# Editing a minibinder against a ricin B lectin domain

The starting design is a helical minibinder of 80 residues, set against a mostly loop-built surface of a ricin B lectin domain-containing protein from Actinomycetes. All structures and outcomes here are computed, and none has been measured.

Target: MSKTTKIIARVASVATTAACALALSTAAHAEAAAYKTLVNLNSGKCLAVPNSSTANGTGLIQWTCSGDGEQQWQLEGVEGGNGDRYRVRNLNSNKCLAMPSASTANGTQAVQWTCNGGSEQIWIHDSINRLRNLNSDRCLAVPNASTANGTEAIQWTCSTSTDQRWLW

Starting binder: DKSEEELKEEIKADIREILEEVENNEMDDETLNDIFQKMREAFQKYGHNEELIKELVKGFKELIEKIDEKEEEQKEESSQ

The predicted pose of the binder on its target:
Amino acid sequence: MSKTTKIIARVASVATTAACALALSTAAHAEAAAYKTLVNLNSGKCLAVPNSSTANGTGLIQWTCSGDGEQQWQLEGVEGGNGDRYRVRNLNSNKCLAMPSASTANGTQAVQWTCNGGSEQIWIHDSINRLRNLNSDRCLAVPNASTANGTEAIQWTCSTSTDQRWLW
Amino acid sequence: DKSEEELKEEIKADIREILEEVENNEMDDETLNDIFQKMREAFQKYGHNEELIKELVKGFKELIEKIDEKEEEQKEESSQ
């Protein structure tokens, strides 16, 4: 079944009194209404906002999966591309996964930031589960294939390495 | 309730189940999504036990190698 079909079904179960026409117009956004962990395939750890911060510019890390809200992310579909573009929203802070200052440099740590629709906040989640930044064309990665708690999540030249694969 | 050894046996069974899916199917988008969802669910199920996470990572890296090989094989066929 297509992503659109899943979105419609979930929206109907949550907001049953909303008109069907309104639900259809928000179907792409509602598909991403589910909040789930982003699990790094190399480490089995989760993308996290440290200390449950709600502040703009807080650098993101990997951490032992807890299921708490600062580790829960919604991949909210956005128009464009091949249906694989997403805003990645944190449950706890309601902020978006972003590259700071629209950086295109390897090694720049990802942050959370007020959602604004900028290309540095749009991510392509591809068939091997990489999160590729629309602005920089780099992938969210964990440096040196680290498995340690607290290791920064950075952008890096895309490869097939499992530290660049995030299961959602 | 369950011992760590019992949980490791469950992990091995879960990994075998995913391996069977990899072996019996083409690596199209729907199949890949199903496989990766199963991997994600396993990490969630055993998430707070470092030894079980290590077991999952080891097994899943082997599965990923097989998946990547199948995908490369499929691309080579389509590029002829």
């Amino acid at each position: 079944m297509s992503k659109t079909t899943k979105i419609i079904a979930r929206v109907a179960s949550v907001a049953t009194t909303a008109a069907c026409a309104l639900a259809l117009s928000t179907a792409a956004h509602a598909e991403a209404a589910a909040y789930k962990t982003l699990v790094n395939l190399n480490s089995g750890k989760c993308l996290a906002v440290p200390n449950s911060s709600t502040a703009n510019g807080t650098g993101l890390i990997q951490w032992t999966c807890s299921g708490d809200g600062e580790q829960q992310w919604q991949l909210e579909g956005v128009e464009g591309g091949n249906g694989d573009r997403y805003r990645v929203r944190n449950l706890n802070s309601n902020k978006c996964l972003a590259m700071p200052s629209a950086s295109t440099a390897n090694g720049t740590q990802a942050v959370q930031w007020t959602c604004n629709g900028g290309s540095e906040q749009i991510w392509i989640h591809d068939s091997i589960n990489r999160l590729r930044n629309l602005n920089s064309d780099r992938c969210l990665a964990v440096p040196n294939a680290s498995t340690a708690n607290g290791t920064e999540a950075i952008q890096w030249t895309c490869s097939t390495s499992t530290d660049q694969r995030w299961l959602w | 309730d369950k011992s760590e050894e019992e949980l490791k046996e469950e992990i091995k069974a879960d990994i075998r189940e995913i391996l069977e899916e990899v072996e019996n199917n083409e690596m199209d988008d729907e199949t890949l999504n199903d496989i990766f969802q199963k991997m994600r669910e396993a990490f969630q199920k055993y998430g707070h036990n470092e030894e079980l996470i290590k077991e999952l990572v080891k097994g899943f890296k082997e599965l990923i190698e097989k998946i990547d090989e199948k995908e490369e094989e499929q691309k080579e066929e389509s590029s002829q």

From the binder's second helix, F36, R40 and F43 gather around target L167, while Q37 and Q44 hydrogen-bond to target K36 and T37, respectively. From its third helix, V57 and K61 meet target N42, I64 rests on target L41, and D68 forms a salt bridge with target R165.

Each mutant edits the incumbent, the best binder so far, and is compared with it.

## 1. Positions 48 and 77

H to K at position 48, with E to K at position 77: good idea or bad? Neither, really; predicted binding holds steady. In a binder loop, H48 grazes target C65, and K48 just brushes C65 and S66. Position 77, on the third helix, makes no lasting contact either way.

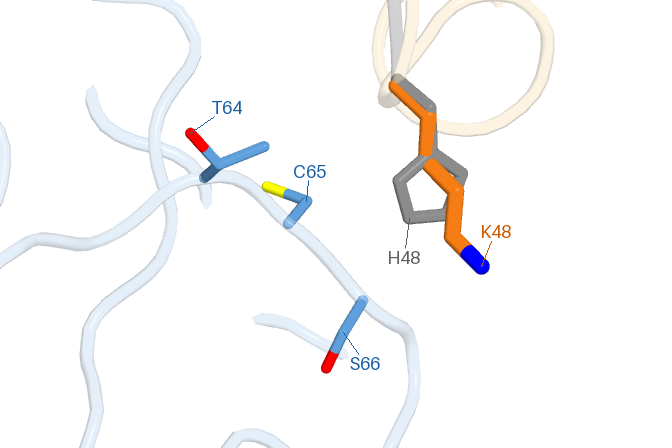
H to K at position 48 beside target C65 and S66, with the old side chain gray, the new one orange and target residues blue. In every panel, a dashed line is a polar contact in that particular model; the text goes by what most predictions agree on, which may be fewer bonds.

## 2. Position 36

Would F to L at position 36 be a gain or a loss? A large predicted loss. F36 lies against target N129 and L167, whereas the mutant cannot be placed reliably. Leucine is also hydrophobic, so the ring's breadth probably matters.

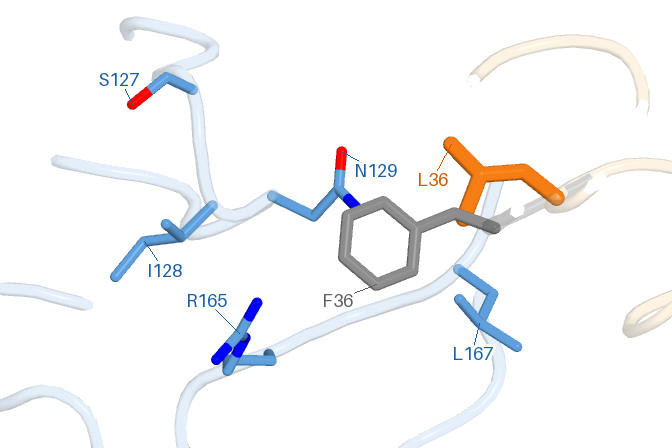
F to L at position 36, with target N129 and L167.

## 3. Position 33

How does N to E at position 33 alter recognition of the target? Modelled recognition worsens sharply. N33, on the second helix, has no regular partner. E33 touches target K6, outside the main site, so the acid may favor a different arrangement.

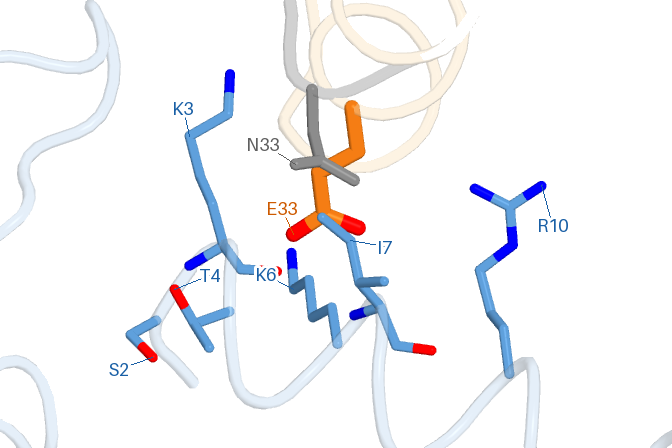
N to E at position 33, with target K6 and its neighbours.

## 4. Position 50

If E to F at position 50 were the only change, would binding stay the same? No, it is predicted to fall steeply. E50, on the third helix, skims target K45, while F50 finds no partner. Lost charge attraction may contribute, though so faint a contact hardly explains the drop.

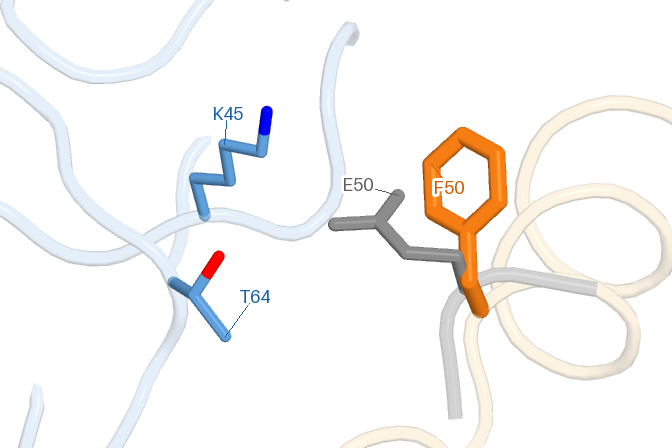
E to F at position 50, with target K45 and T64.

## 5. Position 68

Is D to N at position 68 a good idea? A bad one; computed affinity plunges. Asparagine is similar in size but neutral, and the salt bridge to target R165 disappears. A new bridge from binder E50 to target K45 does not compensate.

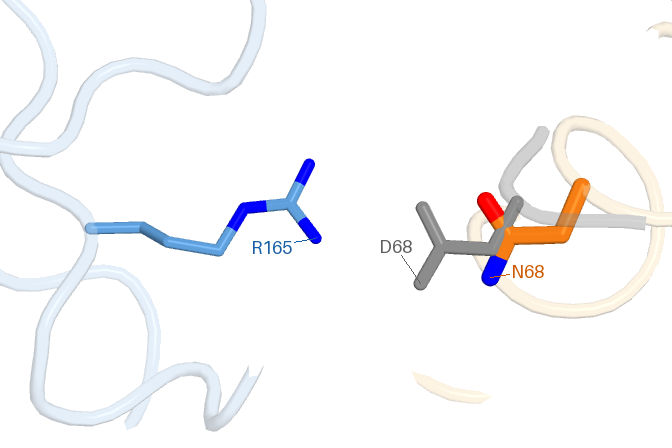
D to N at position 68, with target R165.

## 6. Position 44

Would Q to R at position 44 help or hurt? Neither, the prediction says. Q44 hydrogen-bonds to target T37 and R44 holds nothing consistently, suggesting that this bond is dispensable.

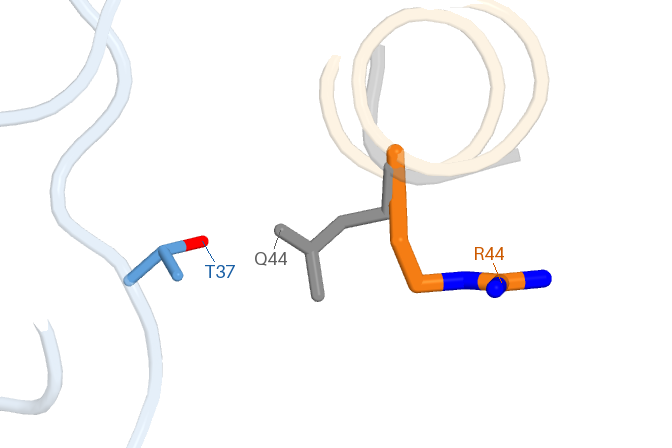
Q to R at position 44, with target T37.

## 7. Position 68

What does D to Y at position 68 do to recognition? Predicted recognition is far poorer. A bulky, neutral ring cannot reproduce the salt bridge to target R165, and no dependable pose emerges.

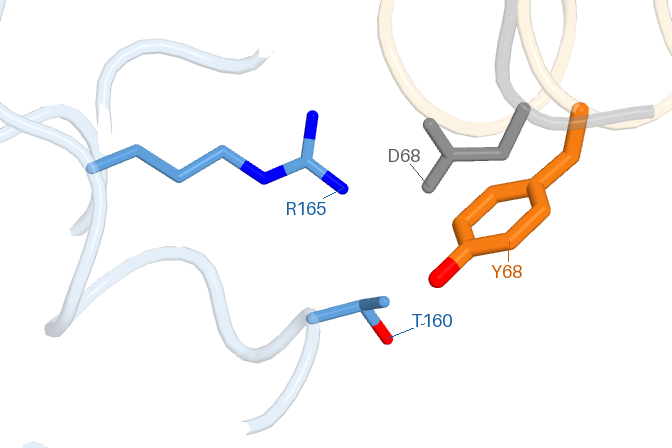
D to Y at position 68, overlaid on the incumbent's pose, with target T160 and R165.

## 8. Position 33

With only N to T at position 33, would binding remain the same? Yes, about the same in the model. Neither side chain engages the target steadily. A small, neutral residue seems acceptable where the longer, charged glutamate is not.

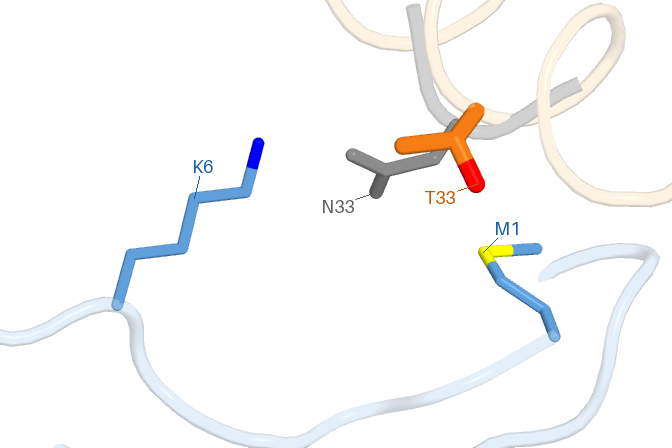
N to T at position 33, with target M1 and K6.

## 9. Position 68

D to E at position 68: good idea or bad? Bad; expected affinity drops a long way. Yet E68 keeps the salt bridge to target R165, and binder E50 gains one to target K45. These contacts do not explain the loss; perhaps the extra carbon disturbs the spacing.

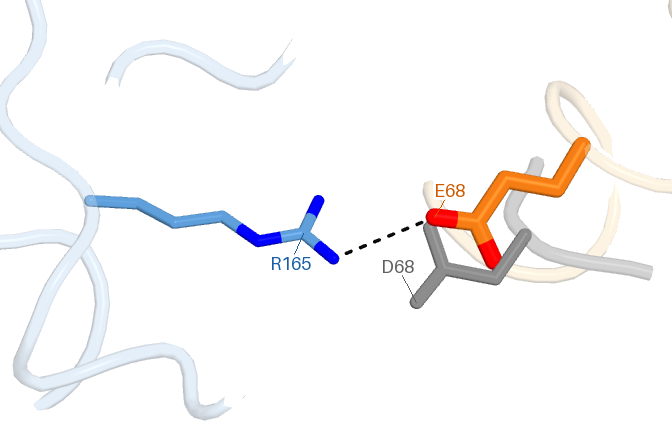
D to E at position 68, with target R165.

## 10. Positions 32 and 40

Would L to F at position 32, with R to W at position 40, be a gain or a loss? A heavy predicted loss. In the incumbent, L32 brushes target S127, while R40 lies against target K36, L167 and W168 and hydrogen-bonds to the T37 backbone. The mutant has no trustworthy pose. Crowding is plausible, but neither edit can be singled out.

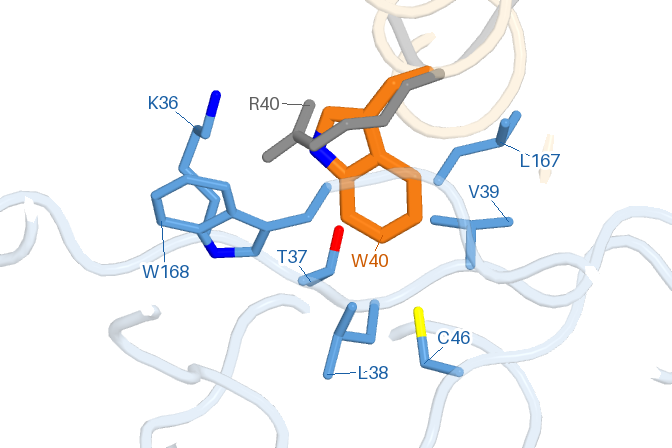
R to W at position 40, overlaid on the incumbent's pose, with target K36, T37, L167 and W168.

## 11. Position 61

How does K to R at position 61 affect recognition? Computed recognition is essentially unchanged. R61 gives up the lysine's packing and hydrogen bond with target N42. A salt bridge from binder E50 to target K45 appears and may offset that.

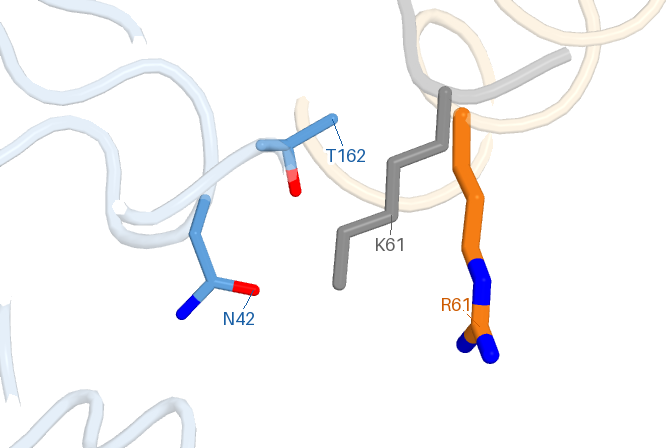
K to R at position 61, with target N42 and T162.

## 12. Position 64

If I to T at position 64 were the sole difference, would binding hold level? No, it is predicted to increase. I64 presses on target L41, whereas T64 lightly touches L41, T162 and R165. A smaller, polar side chain may better suit this partly polar patch. The mutant becomes the incumbent.

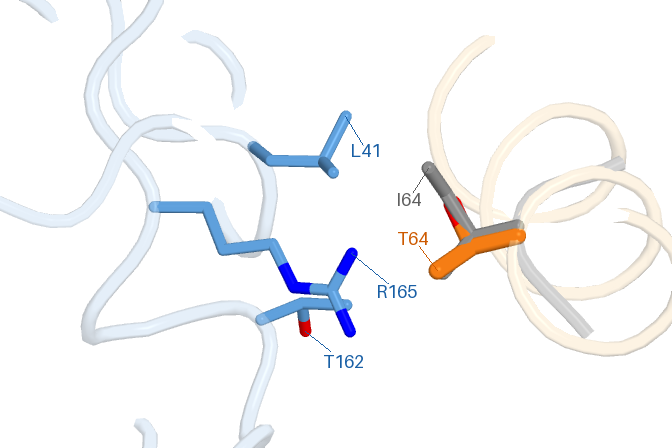
I to T at position 64, with target L41, T162 and R165.

## 13. Position 40

Is R to I at position 40 a good idea? No, modelled affinity falls sharply. Isoleucine removes the positive charge near target K36, but cannot supply arginine's hydrogen bonds to target T37, which may be why no convincing pose is found.

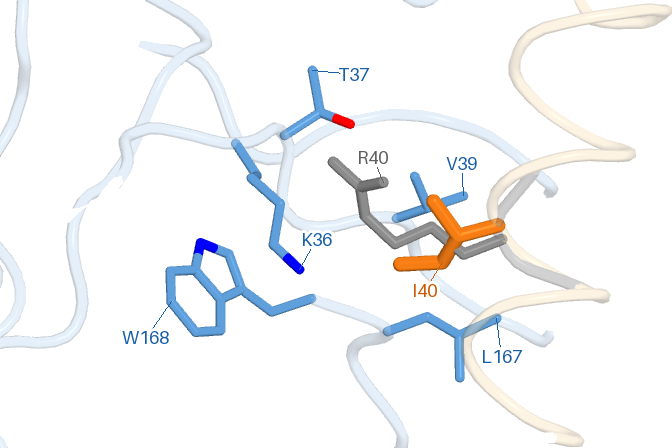
R to I at position 40, overlaid on the incumbent's pose, with target K36, T37, L167 and W168.

## 14. Position 39

Would M to Y at position 39 be a gain or a loss? Neither is predicted. From the second helix, M39 just reaches target L41 and L167, and Y39 sits firmly against both. The ring fits, but brings no evident benefit.

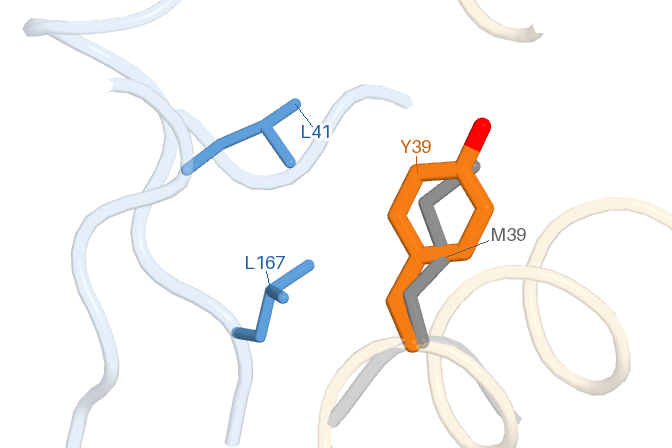
M to Y at position 39, with the old binder overlaid on the new pose, beside target L41 and L167.

## 15. Position 60

How does F to Q at position 60 alter recognition? Predicted recognition deteriorates badly. F60, on the third helix, covers target L41, and the mutant's pose is uncertain. Polar glutamine is probably a poor partner for leucine, and might also weaken the binder's core.

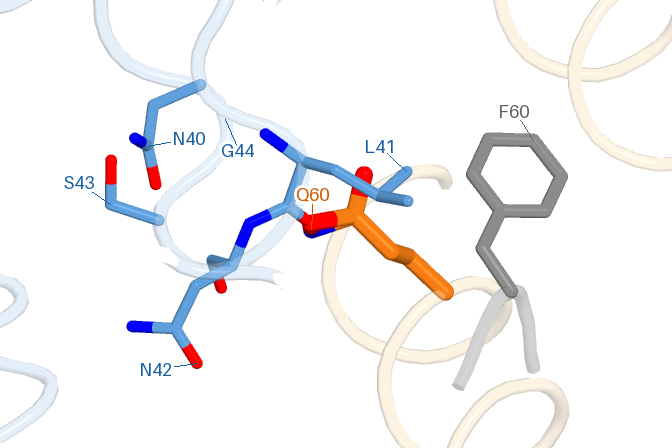
F to Q at position 60, with target L41 and its neighbours.

## 16. Positions 40 and 79

With just R to H at position 40 and S to A at position 79, would binding stay the same? No, computed binding increases. H40 keeps the packing on target K36, L167 and W168 and the hydrogen bonds to T37, while the like-charge pairing with K36 vanishes. Binder Q37 also regains its hydrogen bond to target K36.

Position 79, near the binder's end, has no steady partner before or after. Histidine is thus the likelier cause, though it is not tested alone. Both edits enter the incumbent.

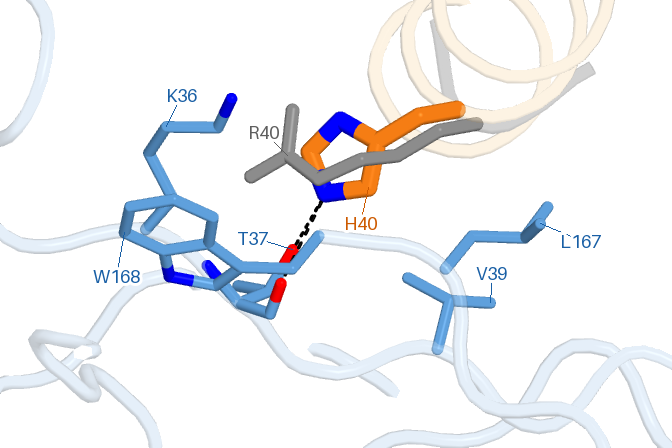
R to H at position 40, with target K36, T37, L167 and W168.

## 17. Position 71

E to L at position 71: good idea or bad? Good; predicted affinity rises. On the third helix, both side chains only graze target I128, but binder L32 now settles against target S127. Removing a charge beside a hydrophobic residue may let this edge fit more snugly. The edit is kept.

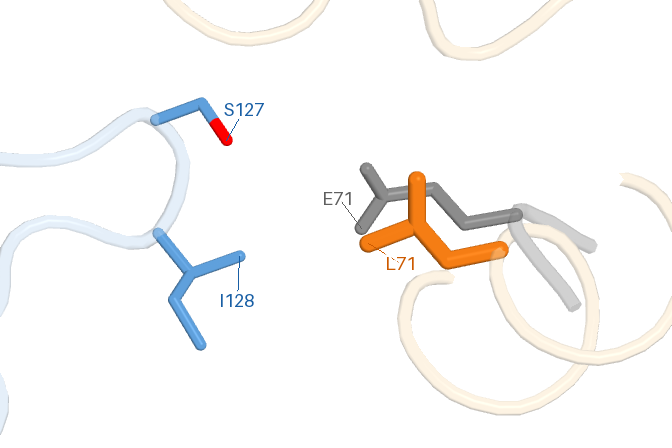
E to L at position 71, with target S127 and I128.

## What this target wants

The best design combines I to T at position 64, R to H at position 40, S to A at position 79 and E to L at position 71. Its interface is modelled with confidence, and its predicted binding is far better than the start's.

Final binder: DKSEEELKEEIKADIREILEEVENNEMDDETLNDIFQKMHEAFQKYGHNEELIKELVKGFKELTEKIDEKLEEQKEESAQ

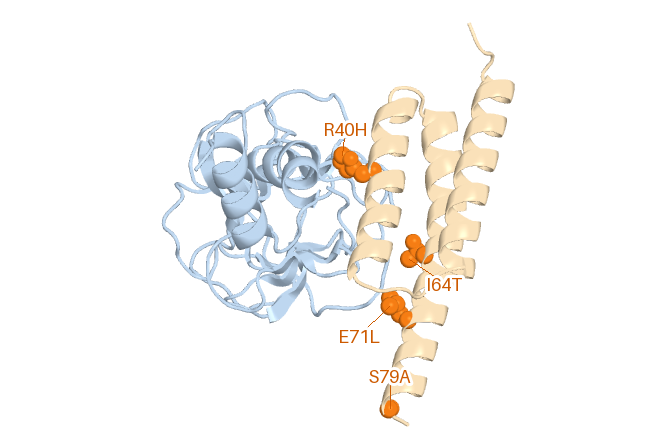
The final complex, with the target pale blue, the binder pale orange and side chains that differ from the start as orange spheres.

The predictions favor binder phenylalanines at 36, against target N129 and L167, and at 60, against target L41. F43, never edited, also rests on L167. At binder position 40 they favor a side chain that both packs and hydrogen-bonds to target T37, apparently best without a positive charge beside target K36. Opposite target R165, binder position 68 does far better with aspartate than with asparagine, tyrosine or even glutamate.

Around these anchors, the predictions prefer a small, polar threonine at binder position 64 and leucine at 71, and tolerate the edits tried at 39, 44, 48, 61 and 77. They argue against leucine at 36, glutamine at 60, isoleucine at 40, glutamate at 33, phenylalanine at 50, and the pairing of F32 with W40.